Designing a minibinder against a rubredoxin-like domain-containing protein

The target was a rubredoxin-like domain-containing protein: MRDWGEYDLNYYFCDACRYCFSAEKLPDRCPDCGAQIYKEKPAVRLANKNEIEELLRIRAEDNN

The starting minibinder was: GLNISEADYLRLRDMIRQKMHIFRRSGERAFMAIHRNSLRIMIERYSFRTVRRVFFRYIASSKAFSADDARRFLRILRRVARQ

Predicted starting complex, target first:
Amino acid sequence: MRDWGEYDLNYYFCDACRYCFSAEKLPDRCPDCGAQIYKEKPAVRLANKNEIEELLRIRAEDNN
Amino acid sequence: GLNISEADYLRLRDMIRQKMHIFRRSGERAFMAIHRNSLRIMIERYSFRTVRRVFFRYIASSKAFSADDARRFLRILRRVARQ
């Protein structure tokens, strides 16, 4: 049963296609472009503060 | 319809949303310098036809963009698709 009704989400960023998204855990590949590796590193990483702020700004603008 | 899953539709729409907002803020030259490759990857994965259809559904549902914004972004999509 759910006692607090809340999920912890992390924000991720794909360096190959530059998609920023939230998910419960780090995926093996980008959910949009499918990339696993970009320039010899994992394509998907934790998003930085600026990337998260931009995503949240974009989501807020559409909902107005 | 679109011949993609609902999950893929929502993700593609979210990707298009993000690119449209960045495009409007940065202008075409700056946007293409950073995002041209990501547009190519999106079109290769989903096809231009599917990307265009999701784009039009997003634009129809959003109040954030002028017709001119939409027209300019579509032109960019077509240009990248021709490569």

All structures and outcomes were computed rather than measured, with each effect judged by comparing predicted interfaces.

The first round introduced p.Met15Arg + p.His35Asn into the binder, and the modelled interface improved. In helix 1, Met15 had rested against the target's Cys17, Tyr19 and Asp32. Arginine kept the latter two contacts and gave Asp32 a salt bridge and a backbone hydrogen bond. In helix 2, Asn35 gave up the histidine's contact with target Arg18. The binder shifted, and its Lys19 also paired with Asp32, suggesting a benefit from complementary charge. This variant became the working design.

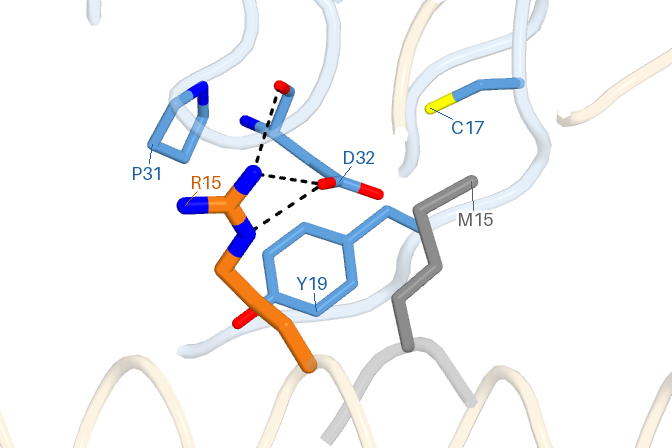
The p.Met15Arg site beside target Tyr19 and Asp32, with the old side chain gray, the new one orange and target residues blue. In every panel, a dashed line is a polar contact in that particular model; a bond that most other predictions lack is treated as absent in the text.

Round 2 tried p.His21Tyr + p.Tyr58His, and predicted affinity decreased. Tyr21 in helix 1 still lay against target Ile58 but lacked the histidine's hydrogen bonds to target Glu61 and Asp62. His58 in helix 3 kept a hydrogen bond to Asp62 without the tyrosine's packing. The binder shifted, probably loosening its hold on this acidic patch, and both mutations were dropped.

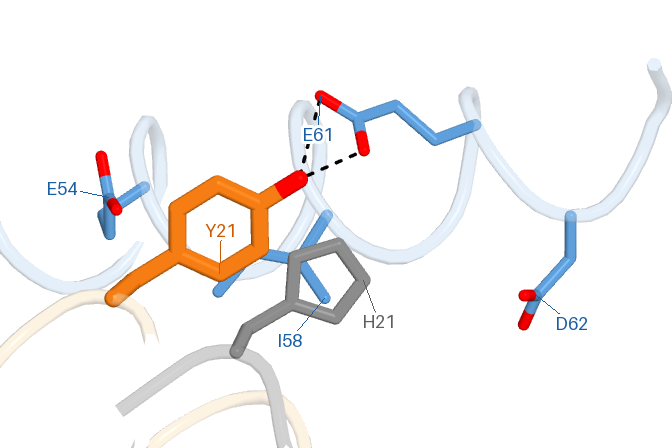
The p.His21Tyr site with target Ile58, Glu61 and Asp62.

With p.Arg17Lys + p.Gln18Met in round 3, the modelled interface deteriorated sharply. In helix 1, Arg17 had formed a salt bridge with target Asp62, and Gln18 a hydrogen bond to the backbone of target Cys20. Methionine cannot replace that amide bond partner, which may have mattered, but the variant could not be placed reliably and was discarded.

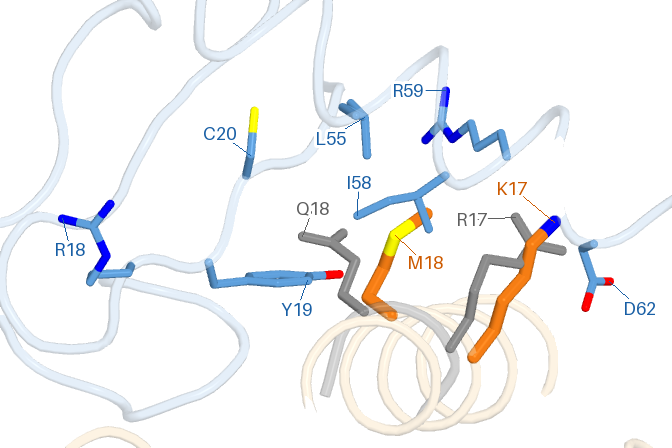
The p.Arg17Lys + p.Gln18Met sites with target Tyr19, Cys20 and Asp62.

Round 4 combined p.Lys19Ile + p.Ser38Gln, and predicted affinity decreased greatly. Isoleucine removed the helix 1 charge that had paired with target Asp32, while glutamine enlarged a helix 2 residue tucked against target Asp32 and Cys33. Either lost charge or crowding could explain the result, as no dependable arrangement emerged. The working design stood.

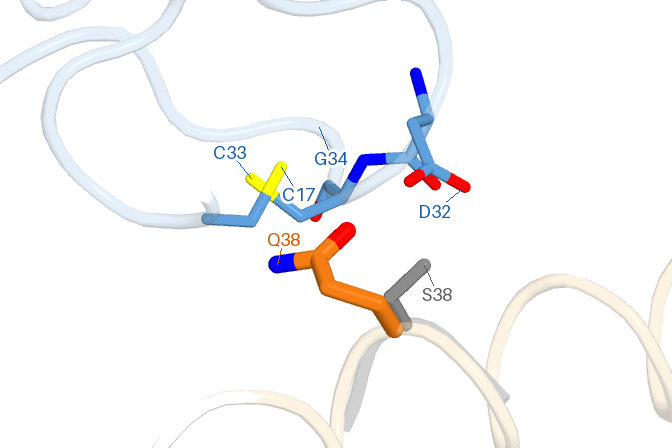
The p.Ser38Gln variant laid onto the earlier pose, near target Asp32 and Cys33.

In round 5, p.Ile41Arg + p.Ala64Val improved the modelled interface greatly. Ile41 in helix 2 had touched only target Cys33. The longer, polar arginine also reached target Gly34 and hydrogen-bonded to the backbone of Asp32. In a binder loop, Val64 settled against target Glu61, which alanine had only grazed, although binder His21 lost its hold on that glutamate. Both mutations were carried forward, with their separate contributions unresolved.

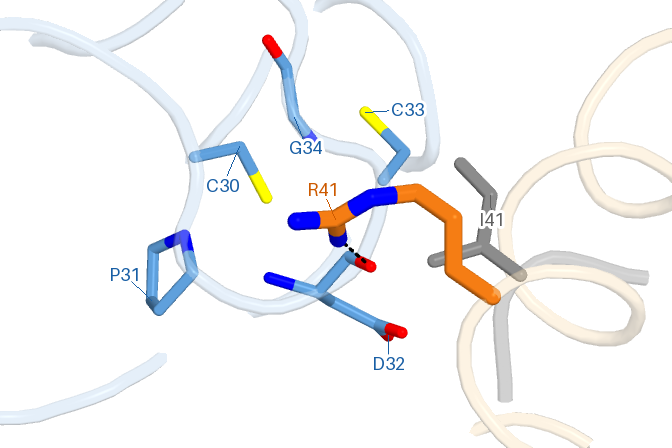
The p.Ile41Arg site with target Asp32, Cys33 and Gly34.

Round 6 tested p.Asp14Asn + p.Phe65Trp, and predicted affinity decreased steeply. Asp14 in helix 1 had formed a salt bridge with target Arg59, which neutral asparagine lost. Loop position 65 only brushed target Asp62 with either ring. The lost charge pair was the more visible explanation, though it was not isolated. Neither mutation was kept.

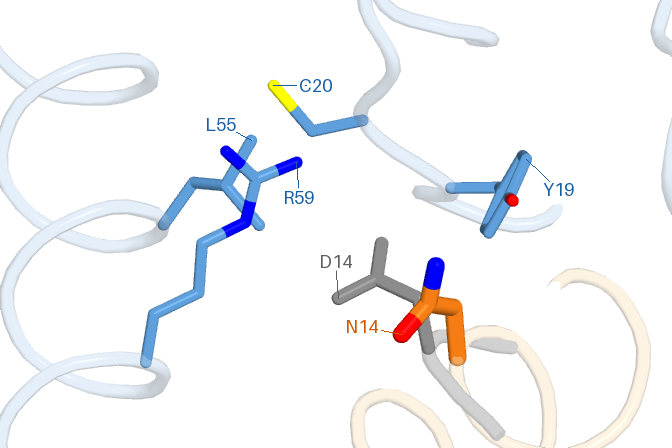
The p.Asp14Asn site with target Tyr19 and Arg59.

After p.Asn35His + p.Arg41Ala in round 7, the modelled interface deteriorated markedly. His35 gained packing and a backbone hydrogen bond at target Cys17, but Ala41 lost the arginine's contacts with the target loop from Asp32 to Gly34. That loss apparently outweighed any gain, and the pair was rejected.

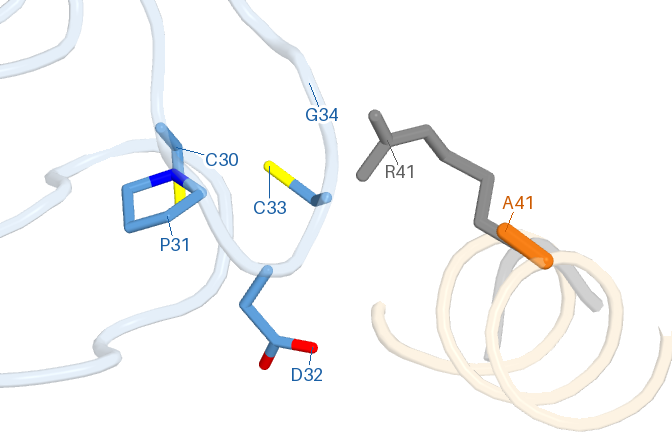
The p.Arg41Ala site with target Asp32, Cys33 and Gly34.

Round 8 brought p.Ser38Lys + p.Val64Asn and a large decrease in predicted affinity. Binder Ser38 had hydrogen-bonded to target Asp32, and Val64 had leaned on target Glu61. Lysine may have been too long for the serine's place despite its complementary charge, but the complex was too uncertain to show this. The working design was unchanged.

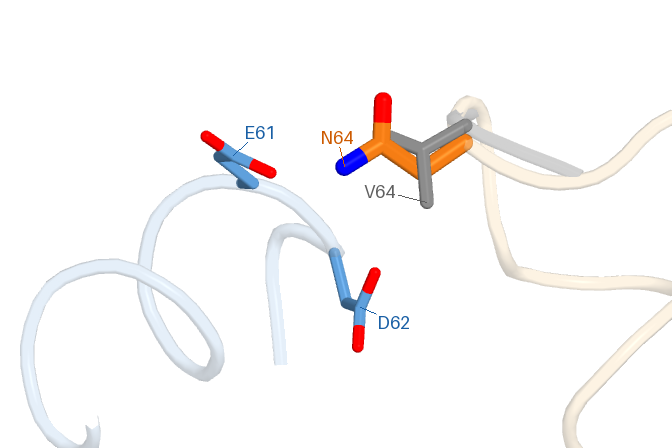
The p.Val64Asn variant laid onto the earlier pose, near target Glu61 and Asp62.

Round 9 paired p.Ser38Lys + p.Lys63Tyr, and the modelled interface deteriorated severely. The binder adopted a different orientation. Its Lys38 met target Asp62 and Asn63, while loop position 63, formerly peripheral, reached target Arg29 and the Asp32 loop. These contacts seemingly failed to compensate for the original arrangement, and the variant was set aside.

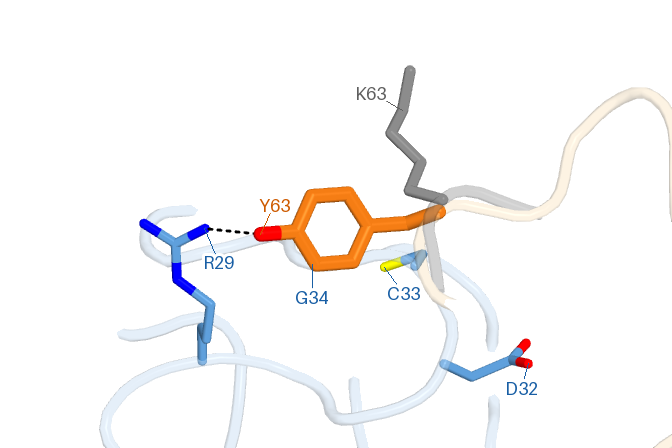
The p.Lys63Tyr site near target Arg29 and Asp32, with the old binder laid onto the new pose.

With p.Arg15Gly + p.Gln18Val in round 10, predicted affinity decreased sharply. These mutations removed the groups bonding to target Asp32 and Cys20, and both replacements are less favorable in a helix. No trustworthy placement was obtained to distinguish these explanations, and neither mutation was retained.

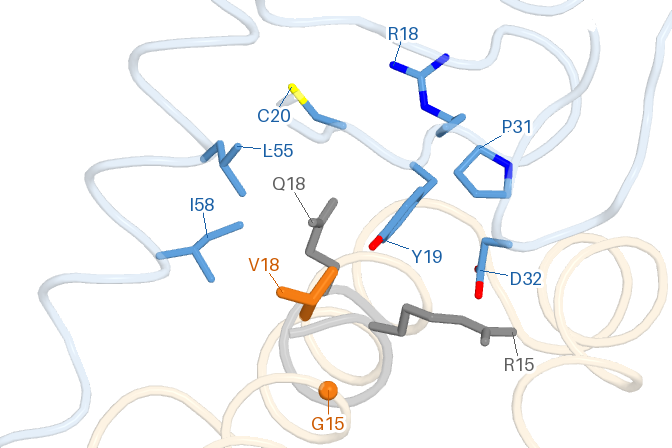
The p.Arg15Gly + p.Gln18Val sites with target Tyr19, Cys20 and Asp32.

Round 11 introduced p.Gln18Ala + p.Arg41Ala, and the modelled interface deteriorated greatly. Binder Ala18 still touched target Tyr19 but lost target Leu55 and the bond to Cys20, while Ala41 made no lasting contact. The salt bridge from binder Asp14 also disappeared. Side chains able to reach the target backbone appeared valuable, and the working design kept both.

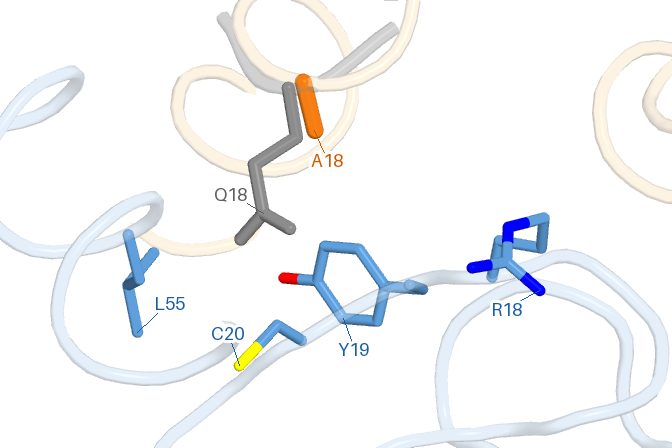
The p.Gln18Ala site with target Tyr19, Cys20 and Leu55.

In round 12, p.Ser38Arg + p.Ser62Pro decreased predicted affinity markedly. Arginine replaced the small residue beside target Asp32, and proline constrained a binder loop that had scarcely met target Asp62. Crowding at position 38 was again plausible, although the binder's location was too uncertain to confirm it. Both were dropped.

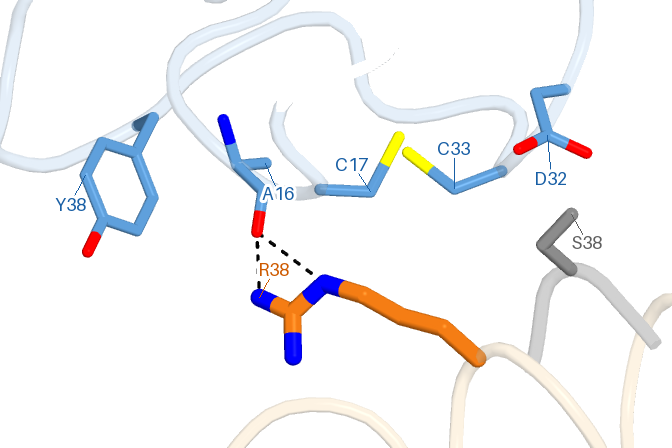
The p.Ser38Arg site with target Cys17, Asp32 and Cys33.

Round 13 tried p.Ile22Val + p.Ile34Lys, and the modelled interface deteriorated steeply. Ile34 in helix 2 had lain against target Arg18, which Ile22 in helix 1 had grazed. Neither replacement held a contact, and the binder sat differently. Lysine may have been repelled by that arginine, while valine offered less reach. The pair was discarded.

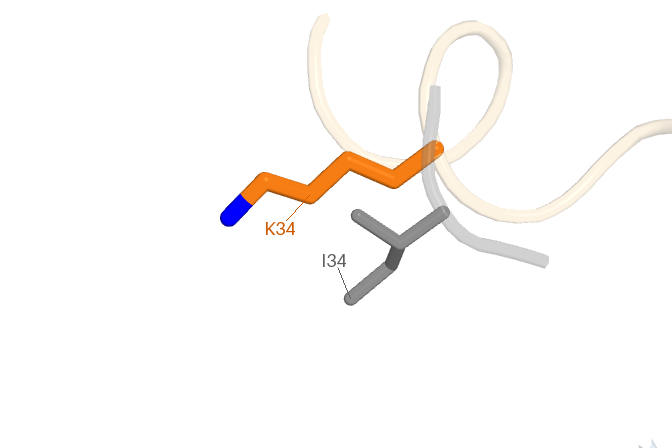
The p.Ile34Lys site, with the old binder laid onto the new pose and no target residue close enough to draw.

Round 14 tested p.Arg17Leu + p.Arg41Ile, and predicted affinity decreased. Binder Leu17 still packed against target Ile58 and Asp62 and avoided the like charge of target Arg59, but it lost the salt bridge to Asp62. Ile41 retained only target Cys33. Packing alone seemed an incomplete substitute for the polar bonds, and both arginines stayed.

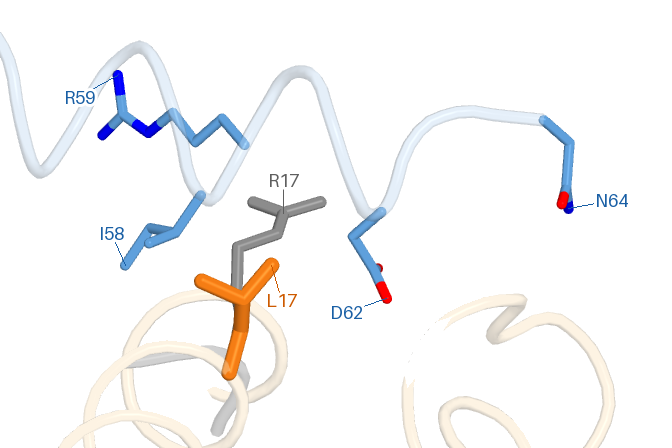
The p.Arg17Leu site with target Ile58, Arg59 and Asp62.

With p.Arg15Met + p.Arg41Ile in round 15, the modelled interface deteriorated. These reversions preserved packing against target Tyr19, Asp32 and Cys33, but removed a salt bridge and a backbone hydrogen bond at Asp32. This suggested a preference for positive hydrogen-bond donors around that loop. Neither reversion was kept.

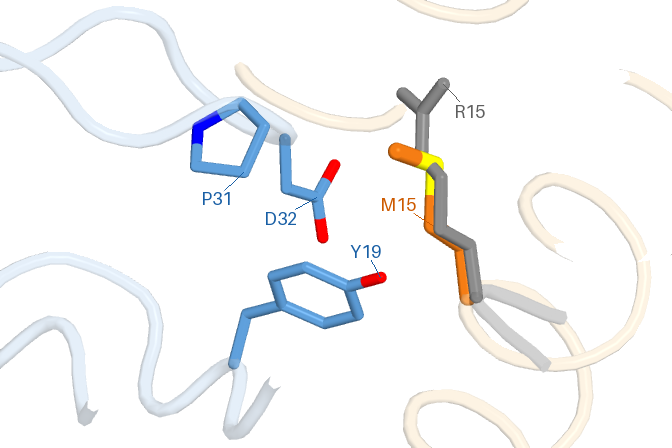
The p.Arg15Met site with target Tyr19, Pro31 and Asp32.

Round 16 combined p.Ile22Leu + p.Thr50Ile, and predicted affinity increased. Leucine, which branches farther from the backbone, turned a glancing contact with target Arg18 into steady packing. Binder Asn35 also gained a hydrogen bond to the backbone of target Cys17. Position 50 in helix 3 had no persistent target contact before or after, though an indirect contribution remained possible. Both mutations entered the working design.

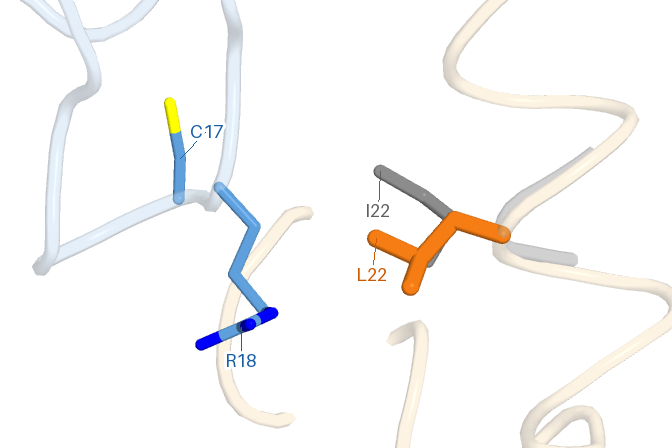
The p.Ile22Leu site with target Cys17 and Arg18.

Round 17 applied p.Arg15Met + p.Arg41Ile to this new background, and predicted affinity decreased. Binder Met15 lost the salt bridge and backbone bond to target Asp32, and Ile41 lost a backbone bond now directed at target Cys33. Packing persisted, again pointing to the polar interactions. The working design stood.

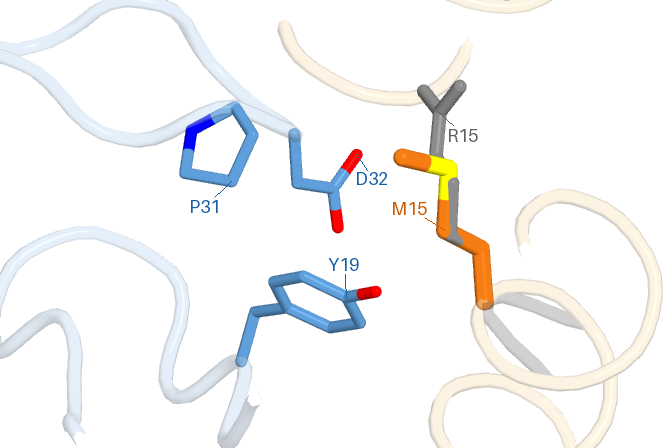
Target Tyr19, Pro31 and Asp32 around p.Arg15Met.

In round 18, p.Lys19Ser + p.Tyr58Asn made the modelled interface deteriorate sharply. Binder Ser19 lost the salt bridge to target Asp32, and Asn58 exchanged the tyrosine's packing and hydrogen bond at target Asp62 for a bond to target Asn63. New bonds from binder Arg17 to the target backbone apparently did not compensate, and the pair was rejected.

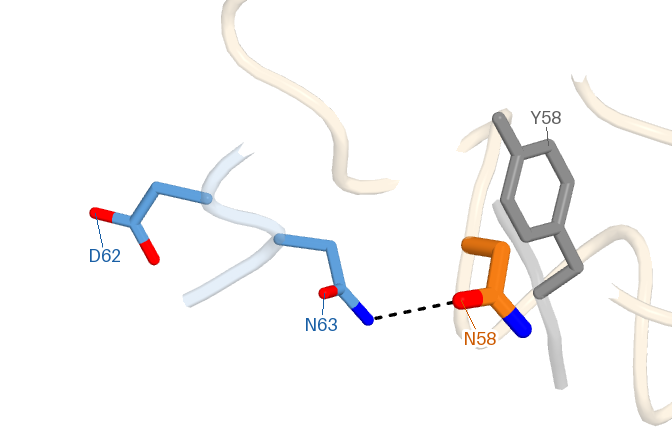
The p.Tyr58Asn site with target Asp62 and Asn63.

Round 19 tried p.Arg15Leu + p.Arg41Ile, and predicted affinity decreased. Like methionine, leucine covered target Tyr19 and Asp32 without polar bonds, while binder Ile41 merely rested on target Cys33. A different hydrophobic shape did not seem to replace the arginine chemistry, and neither mutation was retained.

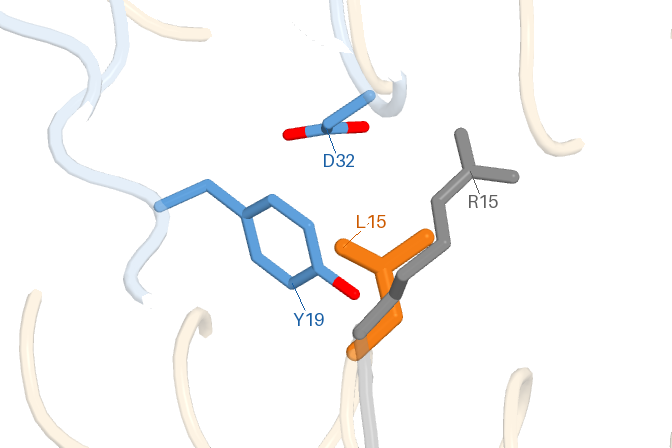
The p.Arg15Leu site with target Tyr19 and Asp32.

The best design came from round 16 and carried p.Met15Arg + p.Ile22Leu + p.His35Asn + p.Ile41Arg + p.Thr50Ile + p.Ala64Val. Its interface was confidently modelled and greatly improved over the start.

Its sequence was: GLNISEADYLRLRDRIRQKMHLFRRSGERAFMAINRNSLRRMIERYSFRIVRRVFFRYIASSKVFSADDARRFLRILRRVARQ

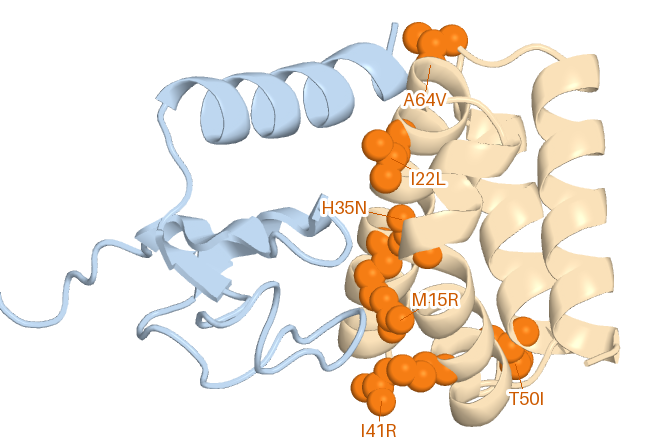
The final complex, with the target pale blue, the binder pale orange and side chains that differ from the start as orange spheres.

Overall, the predictions favored surrounding the target's Asp32 loop with positive charge and hydrogen-bond donors, supplied by binder Arg15, Lys19 and Arg41, with a small serine at position 38. Binder Gln18 and Asn35 offered amides to the target backbone at Cys20 and Cys17, while hydrophobic Leu22 and Ile34 met target Arg18. Along the target helix, the favored binder placed Asp14 opposite Arg59, Val64 against Glu61, and Arg17, His21 and Tyr58 around Asp62.

The predictions disfavored variants that enlarged binder position 38, removed charge at 14, 15, 17, 19 or 41, lost the amide at 18, or put lysine at 34. Because mutations came in pairs, these preferences remained inferences, best supported where they recurred, at binder positions 15, 18, 38 and 41.